The starting design is a minibinder of three helices, directed against the major sperm protein of Panagrellus redivivus. It lies across a surface of the target formed largely by strands and rich in lysine and arginine.

Target sequence: MTSPRGSLRRSFITSTEFSVERRSLVSSYGEAATRAILVERFETKFPTPKNARTSAPPSMTRESFMPLTFPLTGMIEIVPKSSLVFNAPYDDKQLGRLKIMNTSGRAIGFAIKATNTKRLTITPDHGILQPKDSITIAVGCEAFRVGKDVRPDLLIVEWVSVPDGPSPTFRRLWLRQGDGRRKNITVLYNH

Starting design: MTKKELFRKALSMSIEAMIELARNENLEKDMSQEQFELLQKIAKAIGISSDELYDIEDEMFGFQ

The two are predicted to dock like this:
Amino acid sequence: MTSPRGSLRRSFITSTEFSVERRSLVSSYGEAATRAILVERFETKFPTPKNARTSAPPSMTRESFMPLTFPLTGMIEIVPKSSLVFNAPYDDKQLGRLKIMNTSGRAIGFAIKATNTKRLTITPDHGILQPKDSITIAVGCEAFRVGKDVRPDLLIVEWVSVPDGPSPTFRRLWLRQGDGRRKNITVLYNH
Amino acid sequence: MTKKELFRKALSMSIEAMIELARNENLEKDMSQEQFELLQKIAKAIGISSDELYDIEDEMFGFQ
């Protein structure tokens, strides 16, 4: 069903494709820009002329070349520290909580993703935490049929310092450009 | 096997390993950052761009 790789499709829409609601919320612009860049490189390998102007500034404005400056990414604390546990029965939706605390003196942007988006919902799944602020993340576990085994899932919390400059809204691109940090949280399902 | 396929397999195995480590309550080591940094180094060595790495990972997580 999803096969994890079947999601490549979204790569060529606006930003590209994999978790439908996440694409529509966060990634539609950043992912589109990323995909456009990859497609452009790919097409130059086929017998098409390069972008006609190979001269010095590729058709980009000076603003697209301004580098972002990222302060060192500070520490966070996450509760629970390693595992979030759900308990049987699984015949109705359950709600777990994950608290993220920015223990540093600098603002961070964060995002959270999961291995099983049909079962797990994460609200909110991204944001900015000012110094010393915290947020409680709602992790919903949809009802599901217990089969032969209940394989654990993984949540990945990613975060990075907010770059210097105007008060920005969170941009997923920062995770790639800055000193992105990561913490895994396992989701366990007790019988 | 293509470079992307090889990387995808390495990533999948890495995820399985992290899950097994988390299930072992006697281990307090958090290898999350080291795992991520290793995956980045592998991607660079075999010619997978950072953008491709994130795309592959997001595909496997059903993210997007």

All structures and binding outcomes described here are computed, and none comes from an assay.

In helix 1 of the binder, Ile19 rests against the target's Pro152 and Leu154, and Glu16 pairs with its Arg151. Helix 2 and the preceding loop follow the target strand from Arg181 to Asn184. Helix 3 presents Asp51, Asp55, Glu57 and Asp58 to the target's Lys113, Arg172, Arg176 and Arg182, with Phe61 and Phe63 adding aromatic contacts. Substitutions are always in the binder, and each design is compared with the parent, the best design up to that point.

Arg23Leu + Ser32Ala is predicted to be beneficial. Leu23 keeps the contact with the target's Pro152 while removing a positive charge near a basic surface. Ala32 gives up the serine's hydrogen bond to the target backbone at Asn184 but fits against Arg182, Lys183 and Asn184. The binder shifts, bringing its Ile15 onto the target's Thr115 and Leu154. Either substitution could be responsible, and both pass into the new parent.

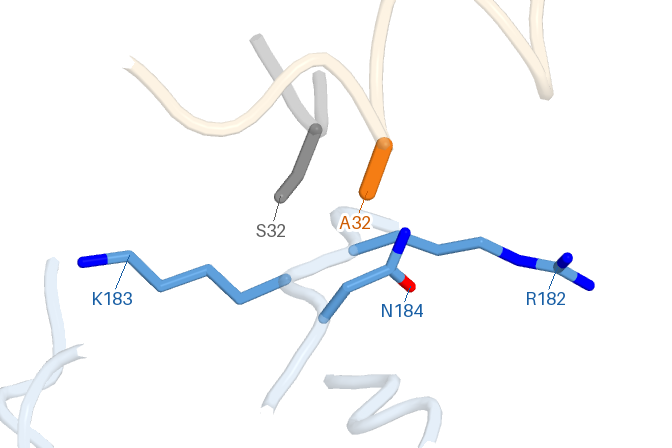
Ser32Ala beside the target's Arg182, Lys183 and Asn184, with the old side chain gray, the new one orange and target residues blue. Here and below, any dashes link polar atoms that lie close in one sampled model; the text goes by what most predictions agree on, which may be fewer bonds.

Leu23Phe + Phe36His is predicted to be deleterious. Phe23 meets the target's Pro152 as leucine did, and His36 stays against its Arg182, adding a hydrogen bond. The binder moves, however, and its Ile15 loses the contacts with Thr115 and Leu154. The new polar bond may be poor compensation for that nonpolar packing.

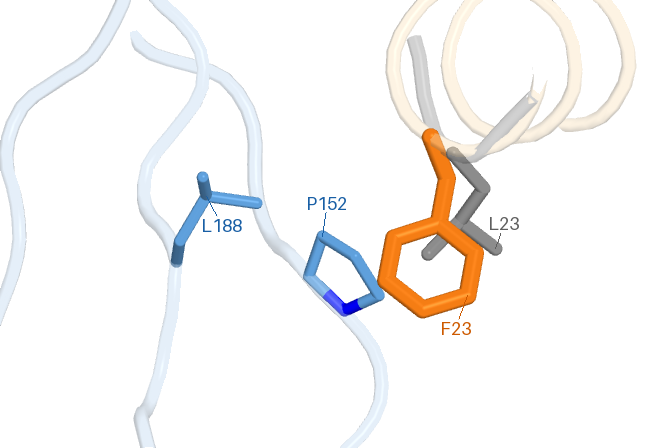
Leu23Phe near the target's Pro152 and Leu188, with the old binder laid onto the new pose.

With Ile15Phe + Met31Tyr + Phe63Trp, the predicted effect is beneficial. Phe15 reaches the target's Leu154 and Ile156, while position 31 has no stable contact before or after. Position 63 leaves the target's Ala111, His126 and Arg172 for Lys113, Ala114 and Ile156, and the tryptophan hydrogen-bonds to the Ala114 backbone. Larger rings plausibly cover this patch better, though their contributions cannot be separated. This design becomes the parent.

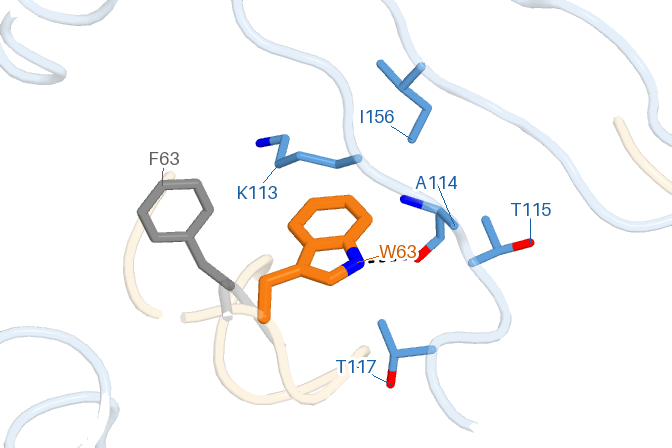
Phe63Trp with the target's Lys113, Ala114, Thr115 and Ile156, the two binders superposed.

Glu57Gln is predicted to be strongly deleterious. The glutamate forms salt bridges with the target's Lys113 and Arg182. Glutamine, similar in size but uncharged, hydrogen-bonds to Arg182 and Asn184 instead, and the binder adopts a different pose. This lone substitution suggests that the negative charge helps hold helix 3 in place.

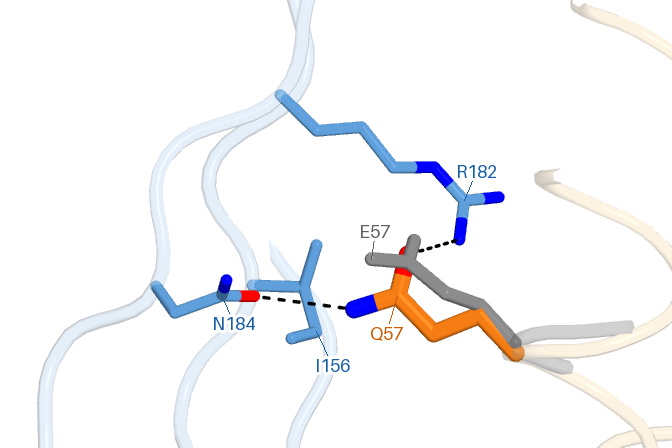
Glu57Gln near the target's Ile156, Arg182 and Asn184, the two binders superposed.

Phe15Leu + Glu52Arg is expected to be deleterious. Where the phenylalanine lies firmly against the target's Leu154 and Ile156, leucine only grazes these and Thr115. Position 52 has no lasting partner in either form. Looser packing or a less negative helix 3 could account for the loss.

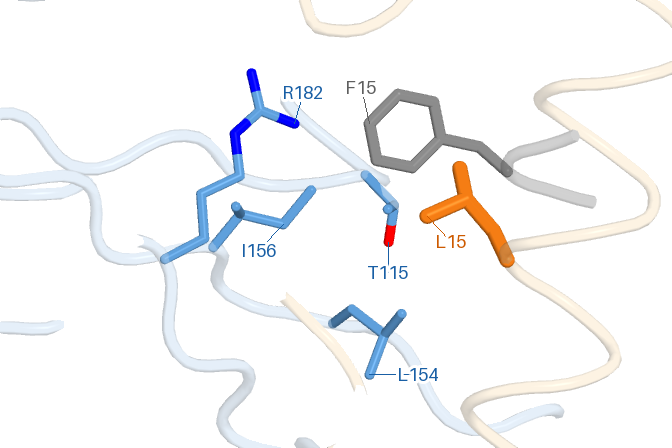
Phe15Leu beside the target's Thr115, Leu154 and Ile156.

For Glu16Tyr + Phe36Gln, the prediction is strongly deleterious. The binder can no longer be placed reliably, so its new contacts are unknown. The substitutions remove the charge that pairs with the target's Arg151 and the ring that lies against its Arg182, and either loss might unseat it.

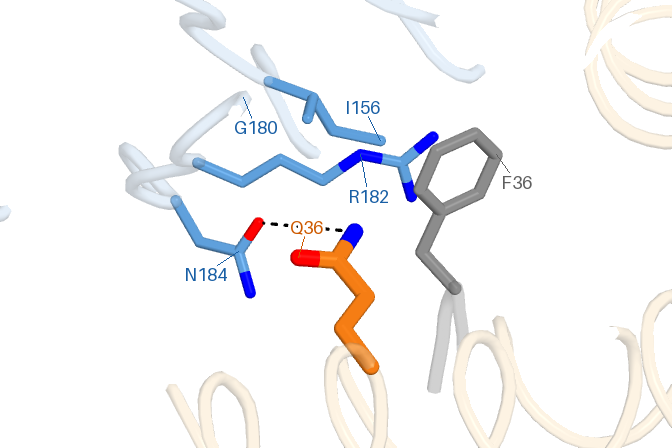
Phe36Gln near the target's Gly180, Arg182 and Asn184.

Met18Ile + Asn26His + Gln33Arg is predicted to be strongly deleterious, leaving no dependable pose. In the parent, Met18 just brushes the target's Leu154 and Asn184, and Asn26 has no steady partner. Gln33 touches the target's Arg181 and hydrogen-bonds to its backbone at Arg182. Another arginine beside these two is a plausible source of repulsion, though it is not tested alone.

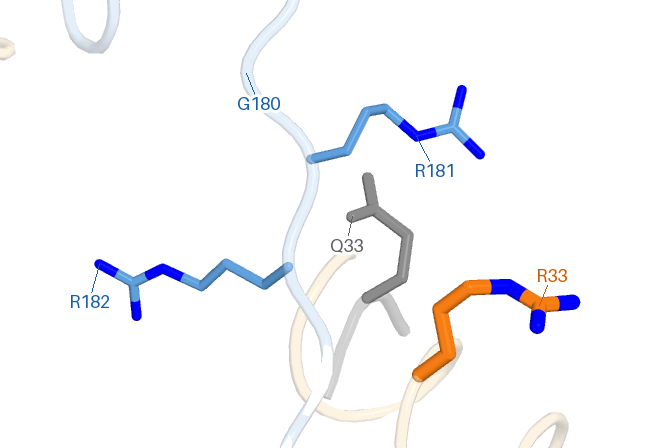
Gln33Arg beside the target's Gly180, Arg181 and Arg182, with the variant laid onto the parent's pose.

Lys4Glu is predicted to be deleterious. Neither side chain makes a persistent contact with the target. The binder shifts, and its Asp30 and Tyr54 even gain interactions with the target's Lys183 and Leu175, respectively. The contacts do not explain this result.

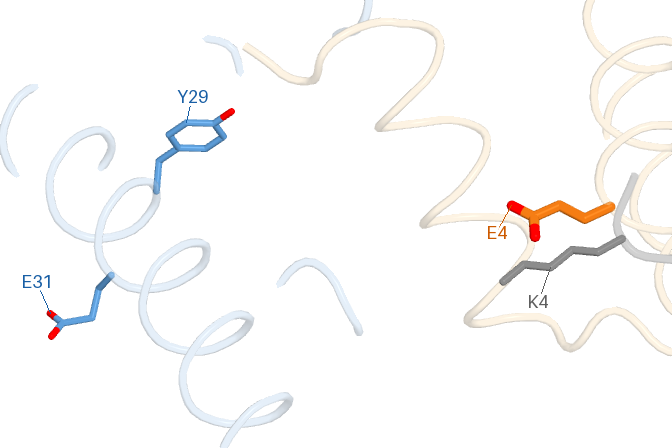
Lys4Glu with the target's Tyr29 and Glu31.

The computed effect of Glu16Gln + Asn26Ser + Phe61Leu is deleterious. Gln16 loses the salt bridge to the target's Arg151, and position 26 remains unengaged. Leu61 retains the phenylalanine's contact with the target's Thr115 and adds Lys113, while helix 1 trades several packing partners. The lost ion pair is a likely cost, but the smaller side chain at 61 may also matter.

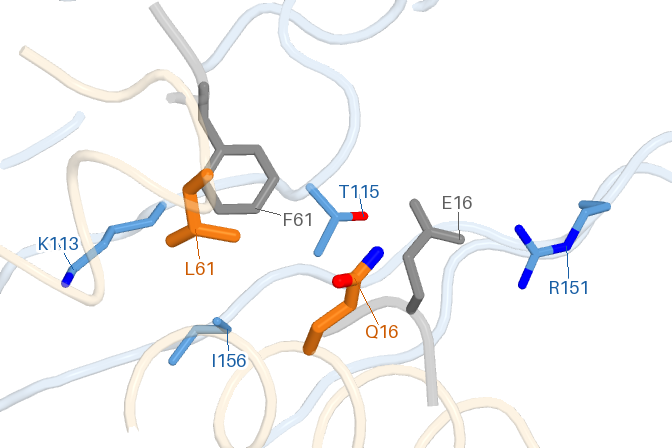
Phe61Leu and Glu16Gln with the target's Lys113, Thr115, Arg151 and Ile156.

Met18Gln is predicted to be beneficial. Methionine only skims the target's Leu154 and Asn184, whereas glutamine, of similar length, offers an amide that hydrogen-bonds to Asn184. That bond appears to outweigh the contacts that the binder's Ala22 and Leu23 lose with the target's Thr186 and Pro152 as the pose adjusts. Gln18 is carried forward.

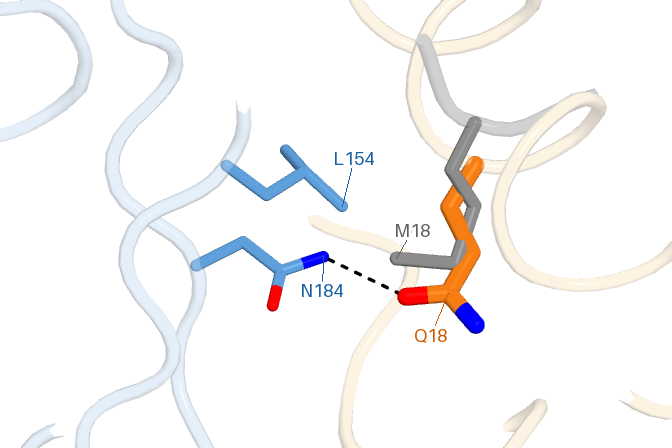
Met18Gln beside the target's Leu154 and Asn184, the two binders superposed.

Asp30Thr + Ala32Tyr + Glu57Trp is predicted to be strongly deleterious, and no trustworthy pose emerges. In the parent, Asp30 hydrogen-bonds to the target backbone at Asn184, Ala32 sits close against the same strand, and Glu57 bridges the target's Lys113 and Arg182. Losing the charge at 57 may be enough, given Glu57Gln, and the bulky rings could add crowding.

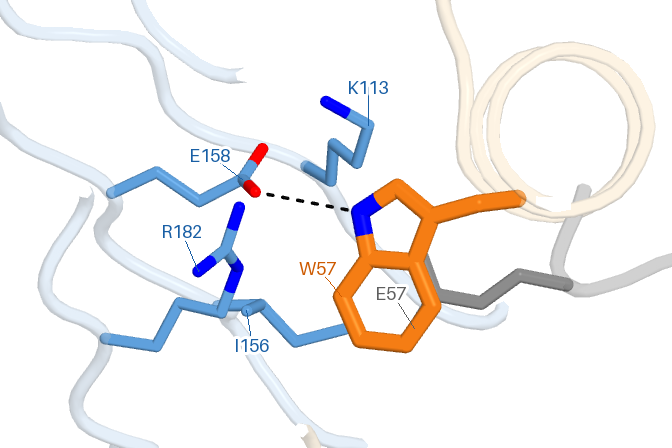
Glu57Trp among the target's Lys113, Ile156, Glu158 and Arg182.

Met13Glu + Ala17Val + Glu20Lys is expected to be strongly deleterious. None of these helix 1 positions engages the target steadily in the parent. In the shifted pose, Glu13 pairs with the target's Arg41, Val17 lightly touches its Ile37, and Lys20 finds no partner. These contacts do not account for so large a loss.

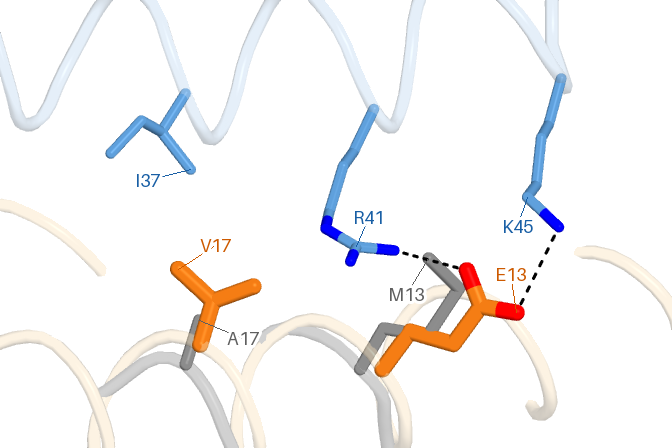
Met13Glu and Ala17Val with the target's Ile37, Arg41 and Lys45, the two binders superposed.

For Asp51Trp + Phe61Asn + Trp63Tyr, the predicted outcome is strongly deleterious. Trp51 lies against the target's Leu173 and Arg176 but cannot replace the aspartate's salt bridge to that arginine. Asn61 loses hold of the target's Thr115. Tyr63 keeps only Lys113, giving up Ala114, Thr115, Ile156 and the backbone hydrogen bond. This end of the binder probably suffers from shedding both charge and nonpolar surface.

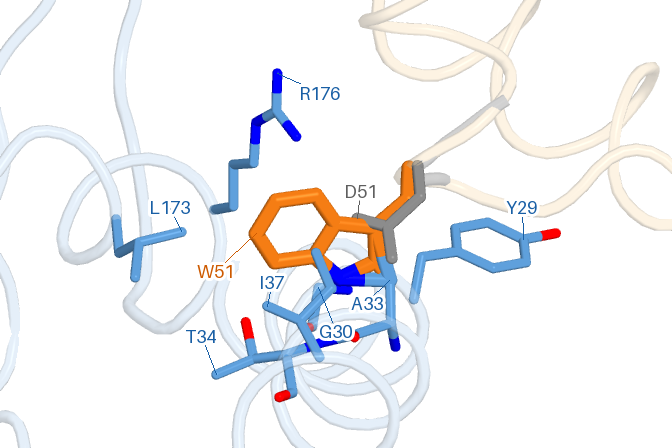
Asp51Trp near the target's Ile37, Leu173 and Arg176, the two binders superposed.

Phe15Ile + Gln35Ser + Ile48Leu is predicted to be beneficial. Position 15 returns to its starting residue, exchanging the target's Ile156 for Thr115 and Leu154. Positions 35 and 48 make no stable contact before or after. As the binder resettles, its Ile19, Asp58 and Phe61 gain the target's Asp153, Arp176 and Ala114, respectively. The benefit may lie in this overall seating, and it suggests that the earlier gain need not have come from Phe15. This design becomes the parent.

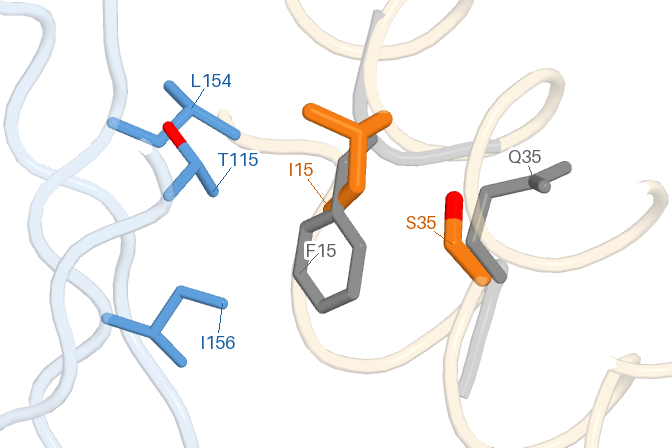
Phe15Ile and Gln35Ser with the target's Thr115, Leu154 and Ile156, the two binders superposed.

Asp30Arg + Phe36Asn + Phe61Tyr is predicted to be strongly deleterious, with no reliable placement of the binder. Arg30 reverses a charge that pairs with the target's Lys183, and Asn36 removes the ring from its Arg182. Tyr61 adds a hydroxyl where phenylalanine fits against the target's Lys113, Ala114, Thr115 and Ile156. Any of these could contribute.

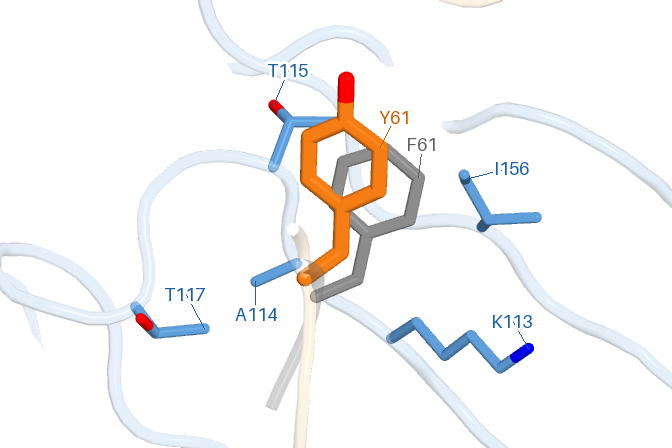
Phe61Tyr near the target's Lys113, Ala114, Thr115 and Ile156, with the variant laid onto the parent's pose.

The predicted effect of Ala32Lys is strongly deleterious, and the binder's position becomes uncertain. Alanine nestles against the target's Arg182, Lys183 and Asn184, where a long, positive side chain would likely be crowded and repelled. Serine and alanine both allow a pose, while the lysine and tyrosine designs do not, which points to limited room.

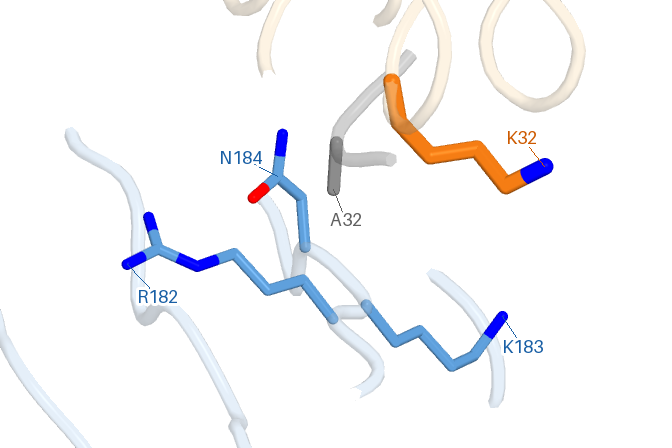
Ala32Lys beside the target's Arg182, Lys183 and Asn184, with the variant laid onto the parent's pose.

The best design overall is the one produced by Phe15Ile + Gln35Ser + Ile48Leu. It differs from the start by Met18Gln + Arg23Leu + Met31Tyr + Ser32Ala + Gln35Ser + Ile48Leu + Phe63Trp. It is predicted to bind far better, and its interface is modelled with confidence.

Final design: MTKKELFRKALSMSIEAQIELALNENLEKDYAQESFELLQKIAKAIGLSSDELYDIEDEMFGWQ

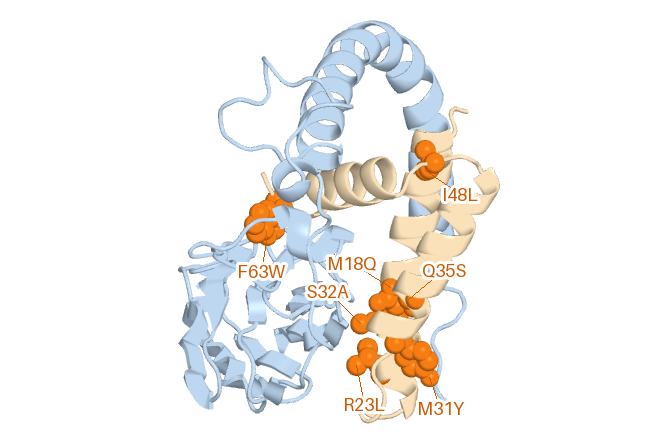
The final complex, with the target pale blue, the binder pale orange and side chains that differ from the start as orange spheres.

Against this target, the predictions favor acidic side chains placed directly opposite basic ones. The clearest case is the binder's Glu57, between the target's Lys113 and Arg182. Glu16, Asp30, Asp51, Asp55 and Asp58 extend the pattern to the target's Arg151, Lys183, Arg176 and Arg172. Along the target strand from Arg181 to Asn184, the favored binder has a small residue at 32, hydrogen-bonding amides at 18 and 33, and phenylalanine at 36.

Nonpolar packing completes the interface. The binder's Ile15 and Ile19 cover the target's Thr115, Pro152 and Leu154, and Phe61 covers the patch from Lys113 to Thr115 together with Ile156. Trp63, whose seat varies with the pose, ends against the target's Ala111, His126, Phe170 and Arg172.

The predictions disfavor neutralizing position 57 or placing a long, positive side chain at 32, each shown by a single substitution. On the weaker evidence of combined substitutions, they also argue against removing the acids at 16, 30 and 51, adding positive charge at 33, or putting polar residues in place of the phenylalanines at 36 and 61.